# Fitting a nanobody to an acidic, partly oily surface

The site on this GSU2403 family nucleotidyltransferase fold protein, from Alphaproteobacteria, posed a problem of mixed chemistry. Its largely helical surface set acidic side chains among aromatic and aliphatic ones, so a binder had to cover greasy patches while accommodating the charges beside them.

The target's sequence: AARMVAPDPRWFALQKLWMAAKPERAPQKQPKDRKQGIALLDAVWVAMRHYPLDEAFYETLPAALKPHFELWEANKPQRG

The starting nanobody: QVKLEESGGGLVQAGRSLRLSCAASEHTFSDYNLGWFRQAPGKERESVAVIAPSSDPTSYADSVKGRFTISRDNAKKTLYLQMNSLKPEDTAVYYCAAKGLFSPRFDSWGQGTQVTVSS

Structure prediction before any mutation:
């Protein structure tokens, strides 16, 4: 079987946001996971442009992750 | 463009609550990120809270976390902001706004509703 390639930072960040929203996640950990996910998406958006955060990527997402992308996209920083 | 109209503002004593509503046009509501923004005199408009179309993920400015709750009712085409434990610093004109996915900015805005919190 193929070896696991290093995680896509876009997927890792969105999974952090998804995990932060789960009711069973410890309340003390939820703000940290949210902060980490947002910070990583912001970093990808600003500095890692070979990982596009565009409509084509969005369309690949499972339904559970799409709302988290949408919220991040609404609040994303400027890049320039 | 989405037509948006805020209501529910007013004068309220510190420590009390208000609930703002924002009515939207029928055809566009459920597909948009929605948000509440506010602008105090002499200050720049700031984001208060944003809610995704699915209603589940929300974000808040640090200054309002734990006190304000954004929600939406897609069947009624209405966005809400429940504001508890109000402080004089919350005094501002509050605006609702909508942003399509991949739009460069929030580009549909209501007229604003004044919230004044007296000590």
């Amino acid at each position: 079987a193929a070896r696991m390639v290093a995680p896509d930072p876009r997927w890792f960040a969105l999974q952090k946001l998804w995990m932060a929203a789960k009711p069973e996640r410890a309340p003390q950990k939820q703000p940290k996971d949210r902060k980490q996910g947002i910070a990583l998406l912001d970093a990808v958006w600003v500095a890692m442009r070979h990982y596009p955060l565009d409509e084509a990527f969005y369309e690949t997402l499972p339904a559970a992750l799409k709302p988290h992308f949408e919220l991040w996209e609404a609040n994303k920083p400027q890049r320039g | 463009q989405v037509k948006l109209e805020e209501s529910g503002g007013g004068l309220v004593q510190a420590g009390r609550s208000l609930r703002l509503s924002c009515a939207a046009s029928e055809h566009t509501f459920s597909d948009y990120n929605l948000g509440w923004f506010r602008q105090a005199p002499g200050k720049e408009r700031e984001s208060v809270a944003v809610i995704a179309p699915s209603s589940d993920p929300t974000s808040y400015a640090d200054s309002v976390k734990g006190r304000f709750t954004i929600s939406r009712d897609n069947a009624k085409k209405t966005l809400y902001l429940q504001m508890n434990s109000l402080k004089p610093e919350d005094t501002a004109v509050y605006y609702c706004a909508a942003k399509g996915l991949f739009s460069p900015r929030f580009d549909s805005w209501g007229q604003g509703t004044q919230v004044t919190v007296s000590s």

Residues are numbered sequentially along each chain, without an antibody numbering scheme. All structures and binding outcomes here were computed rather than measured. Each step mutated the working design, the best so far, and was compared with it.

## The aromatic patch and the flank of CDR2

When it came to L101→D in CDR3, predicted binding got much worse. The leucine had rested against the target's Y58, F69, E70 and E73, and the mutant could not be placed reliably. Aspartate probably both removed nonpolar cover from the rings and repelled the glutamates.

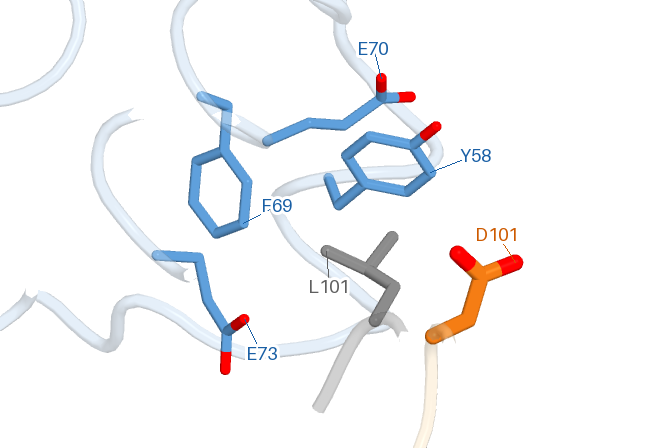
L101→D laid onto the earlier pose by target Y58, F69, E70 and E73, with the old side chain gray, the new one orange and target residues blue. Throughout, dashed lines are the polar contacts of just the one model drawn; the text counts only contacts that most of the models share.

Swapped into the working design together, A52→Q and T58→W in CDR2 severely impaired modelled binding. The alanine had grazed target P67, E70 and L71, and the threonine target R34 and L71. No trustworthy complex emerged. Either larger side chain might have crowded the interface.

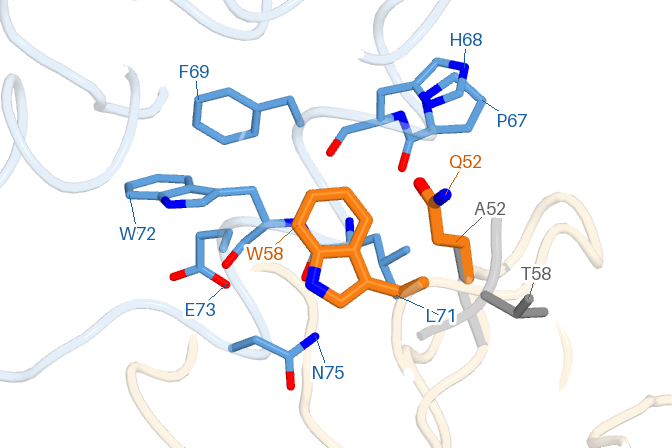
A52→Q and T58→W laid onto the earlier pose, near target P67, H68, L71 and N75.

For S59→T, also in CDR2, the binding outlook was likely negative. Serine had hydrogen-bonded to target N75, while the mutant's placement was uncertain. Threonine retains a hydroxyl, so its extra methyl group was the likelier difficulty.

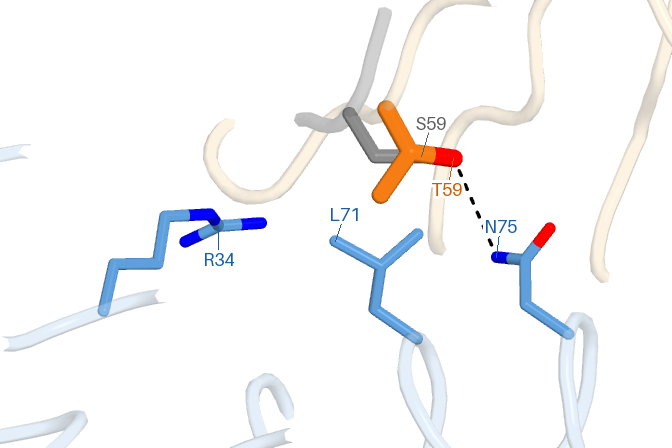
S59→T with target R34, L71 and N75.

## Around the target's E73, A74 and N75

With N33→D in CDR1 and L101→A in CDR3, expected binding fell sharply. Binder N33 had hydrogen-bonded to the backbone of target E70 and touched A74, while binder L101 had covered the aromatic patch. No dependable pose remained. Added negative charge and lost nonpolar bulk were both plausible causes.

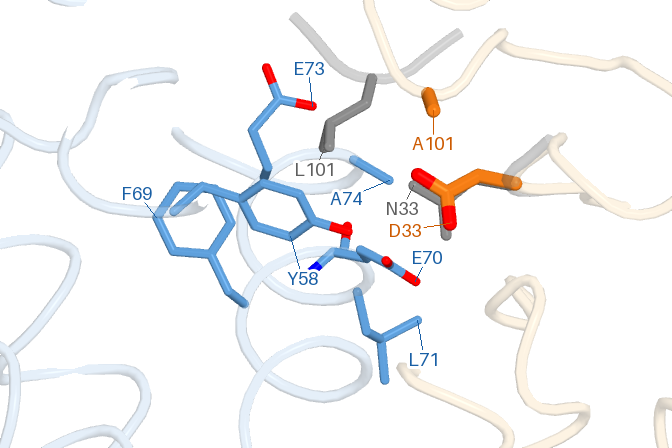
N33→D and L101→A laid onto the earlier pose, with target Y58, F69, E70, E73 and A74.

Introducing R105→S in CDR3 left predicted binding about the same. Neither residue contacted the target consistently, so this positive charge seemed to contribute little despite the acidic site. The working design kept its arginine.

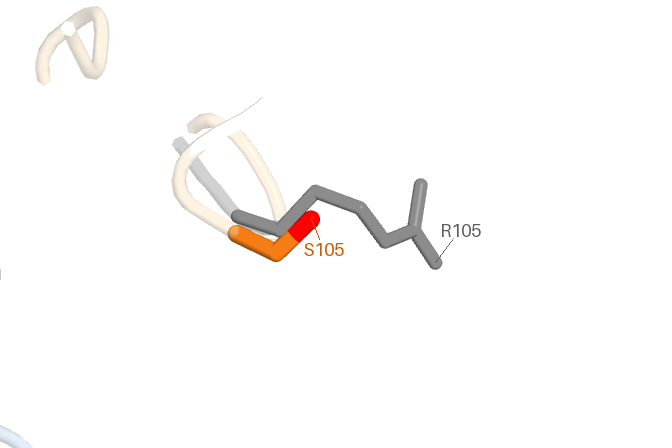
R105→S, with no target residue close enough to be drawn.

The binding forecast for S59→I was strongly negative. Isoleucine could not reproduce the serine's hydrogen bond to target N75, and no reliable arrangement was found. Both threonine and isoleucine branch next to the backbone, and the larger fared worse, suggesting limited room.

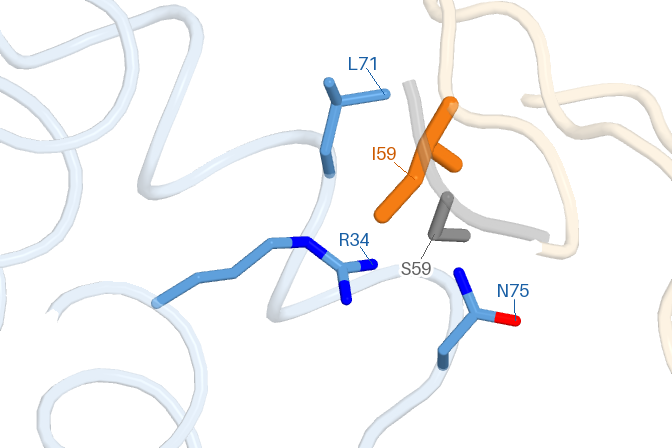
S59→I beside target R34, L71 and N75.

As for K99→Y in CDR3, computed binding became far weaker. Lysine had formed a salt bridge with target E73 and leaned on A74, whereas the mutant lacked a convincing pose. A rigid, neutral ring probably could not stand in for a flexible, positive side chain.

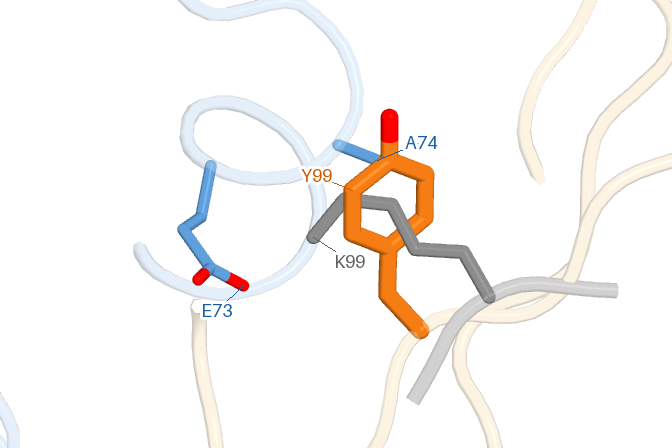
K99→Y with target E73 and A74.

## The contact surfaces of CDR2 and CDR3

Added as a pair, P57→A in CDR2 and S103→A in CDR3 did not appreciably alter modelled binding. Proline had lain against target P67, H68 and L71, but alanine only brushed P67 and L71. Binder position 103 skimmed target E73 either way. Binder A52 gained contact with target L71 and binder S54 a hydrogen bond to target E70, while binder V50 and S59 lost target N75. Gains and losses seemingly balanced, and the pair was not kept.

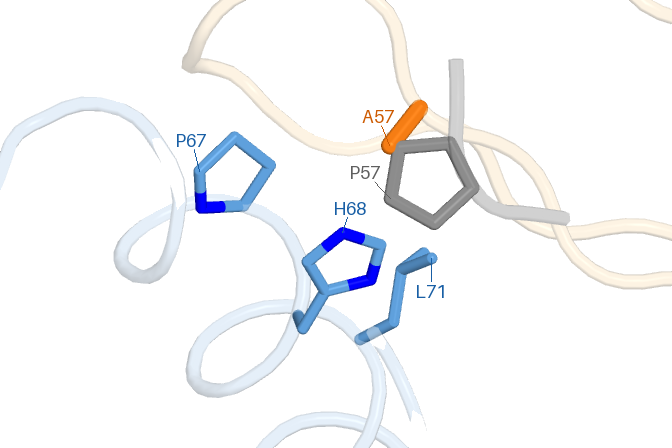
P57→A with target P67, H68 and L71.

For I51→E in CDR2, the binding prospects were likely negative. Isoleucine had made only glancing contact with target L71, which hardly explained why the mutant's pose became uncertain. This position usually faces a nanobody's core, so a charge might have unsettled the loop.

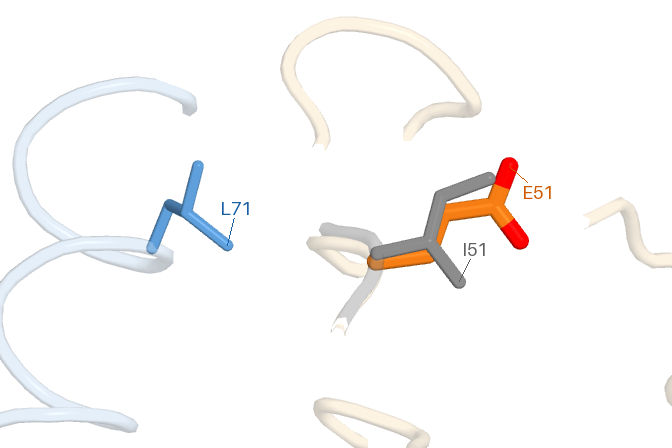
I51→E near target L71.

In the case of F102→L in CDR3, predicted binding got worse. The ring had nestled among target D54, E55, Y58 and F69, with the residue's backbone hydrogen-bonded to target E73. The mutant could not be positioned with confidence. Leucine is also hydrophobic, so the ring's size and flat shape probably mattered.

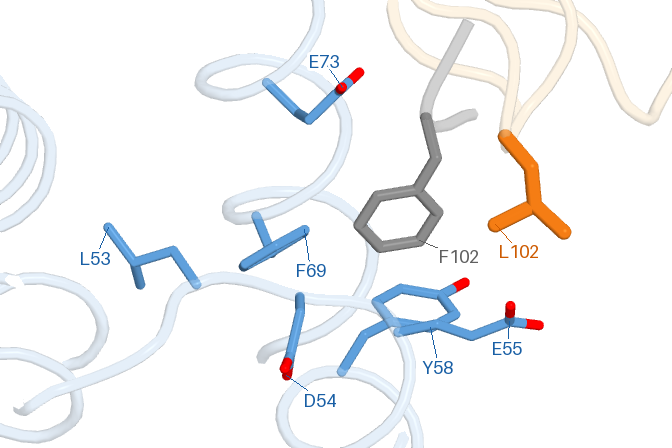
F102→L laid onto the earlier pose, among target D54, E55, Y58, F69 and E73.

Placed in the working design, P57→V left expected binding essentially unchanged. Valine, similarly compact and nonpolar, preserved the contacts with target P67, H68 and L71. Binder A52 and F102 settled against target P67 and E73 respectively, but binder V50 lost target N75, and binder K99 approached the like-charged target K76. The working design was still the starting sequence.

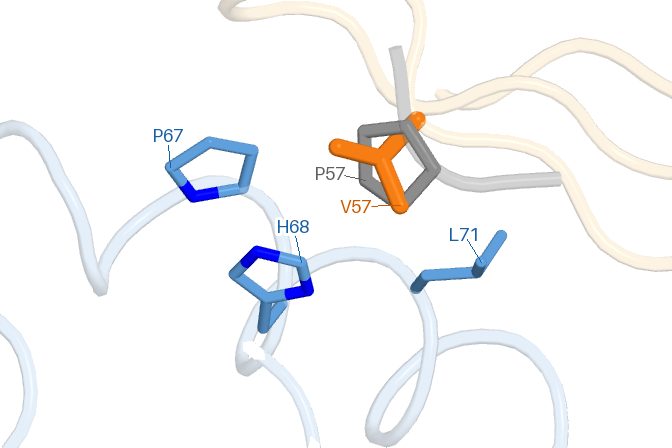
P57→V with target P67, H68 and L71.

## The target's E70 and its neighbors

For N33→I combined with P57→A, the binding outlook was likely positive, and both were carried forward. Isoleucine traded asparagine's hydrogen bond to the target's E70 backbone for nonpolar contact with E73, while still touching A74. Alanine again only brushed target P67 and L71. Binder A52 closed on target E70 and L71, binder S54 made a backbone hydrogen bond to target E70, and binder V50 and S59 let go of target N75.

The earlier neutral pair containing P57→A pointed toward isoleucine as the helpful change, though neither mutation was tried alone. Losing the N75 hydrogen bond in both pairs also suggested that bulk explained the results at binder position 59 better than that bond did.

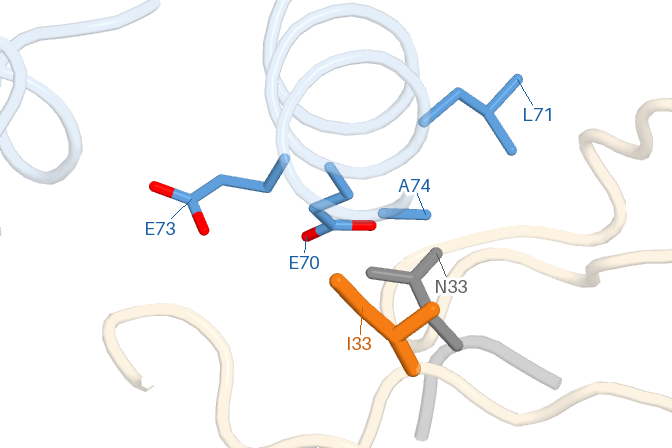
N33→I with target E70, L71, E73 and A74.

When it came to P53→M in CDR2, computed binding improved, and methionine joined the working design. Proline had simply rested on target E70. Methionine kept that contact and added a backbone hydrogen bond to it, while binder I33 also reached that glutamate. Proline lacks a backbone NH, so replacing it plausibly supplied a donor for the acid.

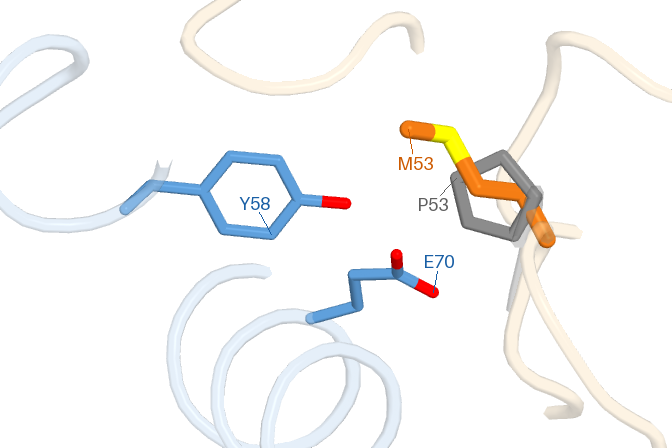
P53→M with target Y58 and E70.

Swapped in next, L101→Y impaired predicted binding and was discarded. Tyrosine kept target Y58 and hydrogen-bonded to target E59, but gave up F69, E70 and E73. Binder I33 and K99 also lost target A74. A new hydrogen bond from binder S47 to target N75, and the separation of binder K99 from target K76, evidently did not compensate. Alongside the aspartate and alanine variants, this suggested that a medium-sized hydrophobic side chain fitted best.

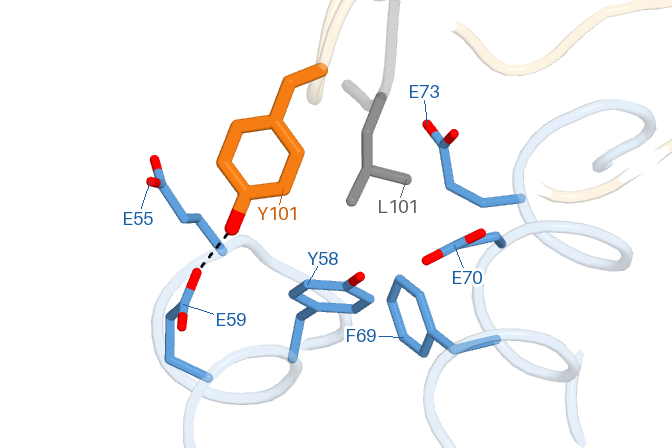
L101→Y with target Y58, E59, F69, E70 and E73.

The binding forecast for A52→N was strongly negative. Alanine by then sat snugly against target P67, E70 and L71, and the mutant yielded no credible pose. As possibly with glutamine earlier, a larger polar group seemed not to fit, so alanine stayed.

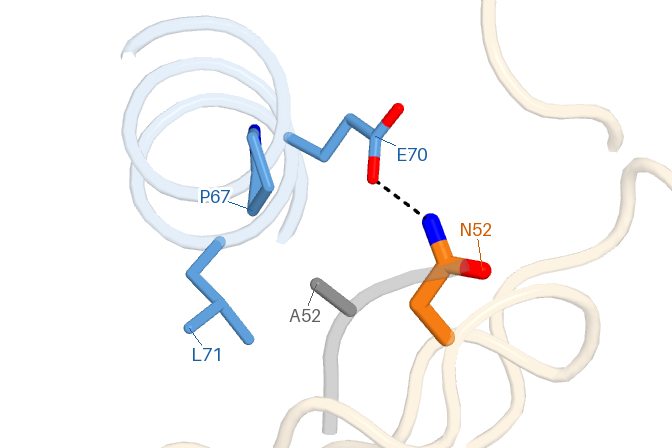
A52→N with target P67, E70 and L71.

With S55→G in CDR2, modelled binding got better, and the mutation was kept. Serine had touched target P67, whereas glycine made no lasting contact. Instead, binder D56 and A57 settled onto target P67, with A57 also meeting target L71. Binder S54 lost its hydrogen bonds to target E70, and binder K99 no longer sat close to target K76. Glycine's backbone freedom might have let the loop seat more closely.

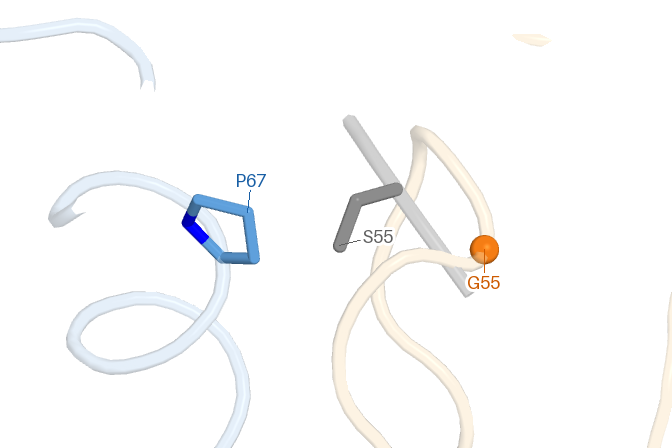
S55→G next to target P67.

## What this target wants

The best design overall carried N33→I, P53→M, S55→G and P57→A. Its predicted binding was far better than the start's, and its interface was modelled with confidence, although binder framework residue K65 lay near the like-charged target R34.

The final sequence: QVKLEESGGGLVQAGRSLRLSCAASEHTFSDYILGWFRQAPGKERESVAVIAMSGDATSYADSVKGRFTISRDNAKKTLYLQMNSLKPEDTAVYYCAAKGLFSPRFDSWGQGTQVTVSS

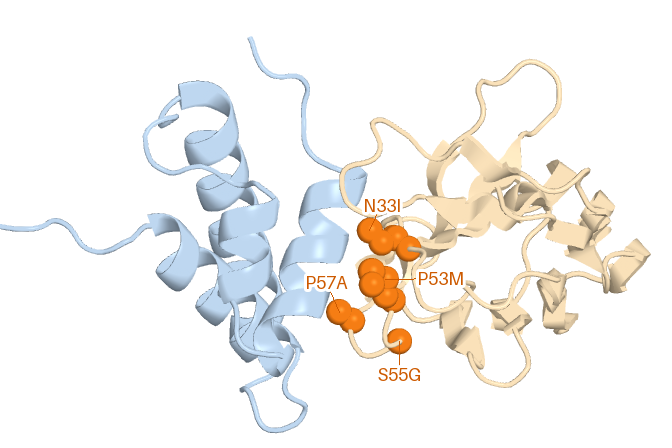
The whole final complex, with the target pale blue, the binder pale orange and side chains that differ from the start as orange spheres.

In the binder's CDR3, the predictions favored leucine at 101 and phenylalanine at 102 over the target's aromatic patch around Y58, and lysine at 99 paired with target E73. Binder I33, adopted together with A57, covered target E70 and A74, and binder F106 also met A74.

In CDR2, they favored a small alanine at 52 against target P67, E70 and L71, methionine at 53 with its backbone bonded to target E70, and flexible glycine at 55. Binder V50 touched target L71, and position 57 tolerated compact nonpolar residues.

The predictions argued against acids at binder positions 51 and 101, larger polar groups at 52, branched side chains at 59, and tyrosine at 99 or 101. Overall, they favored close nonpolar fit, supported by a well-placed salt bridge and backbone hydrogen bonds to the target's glutamates.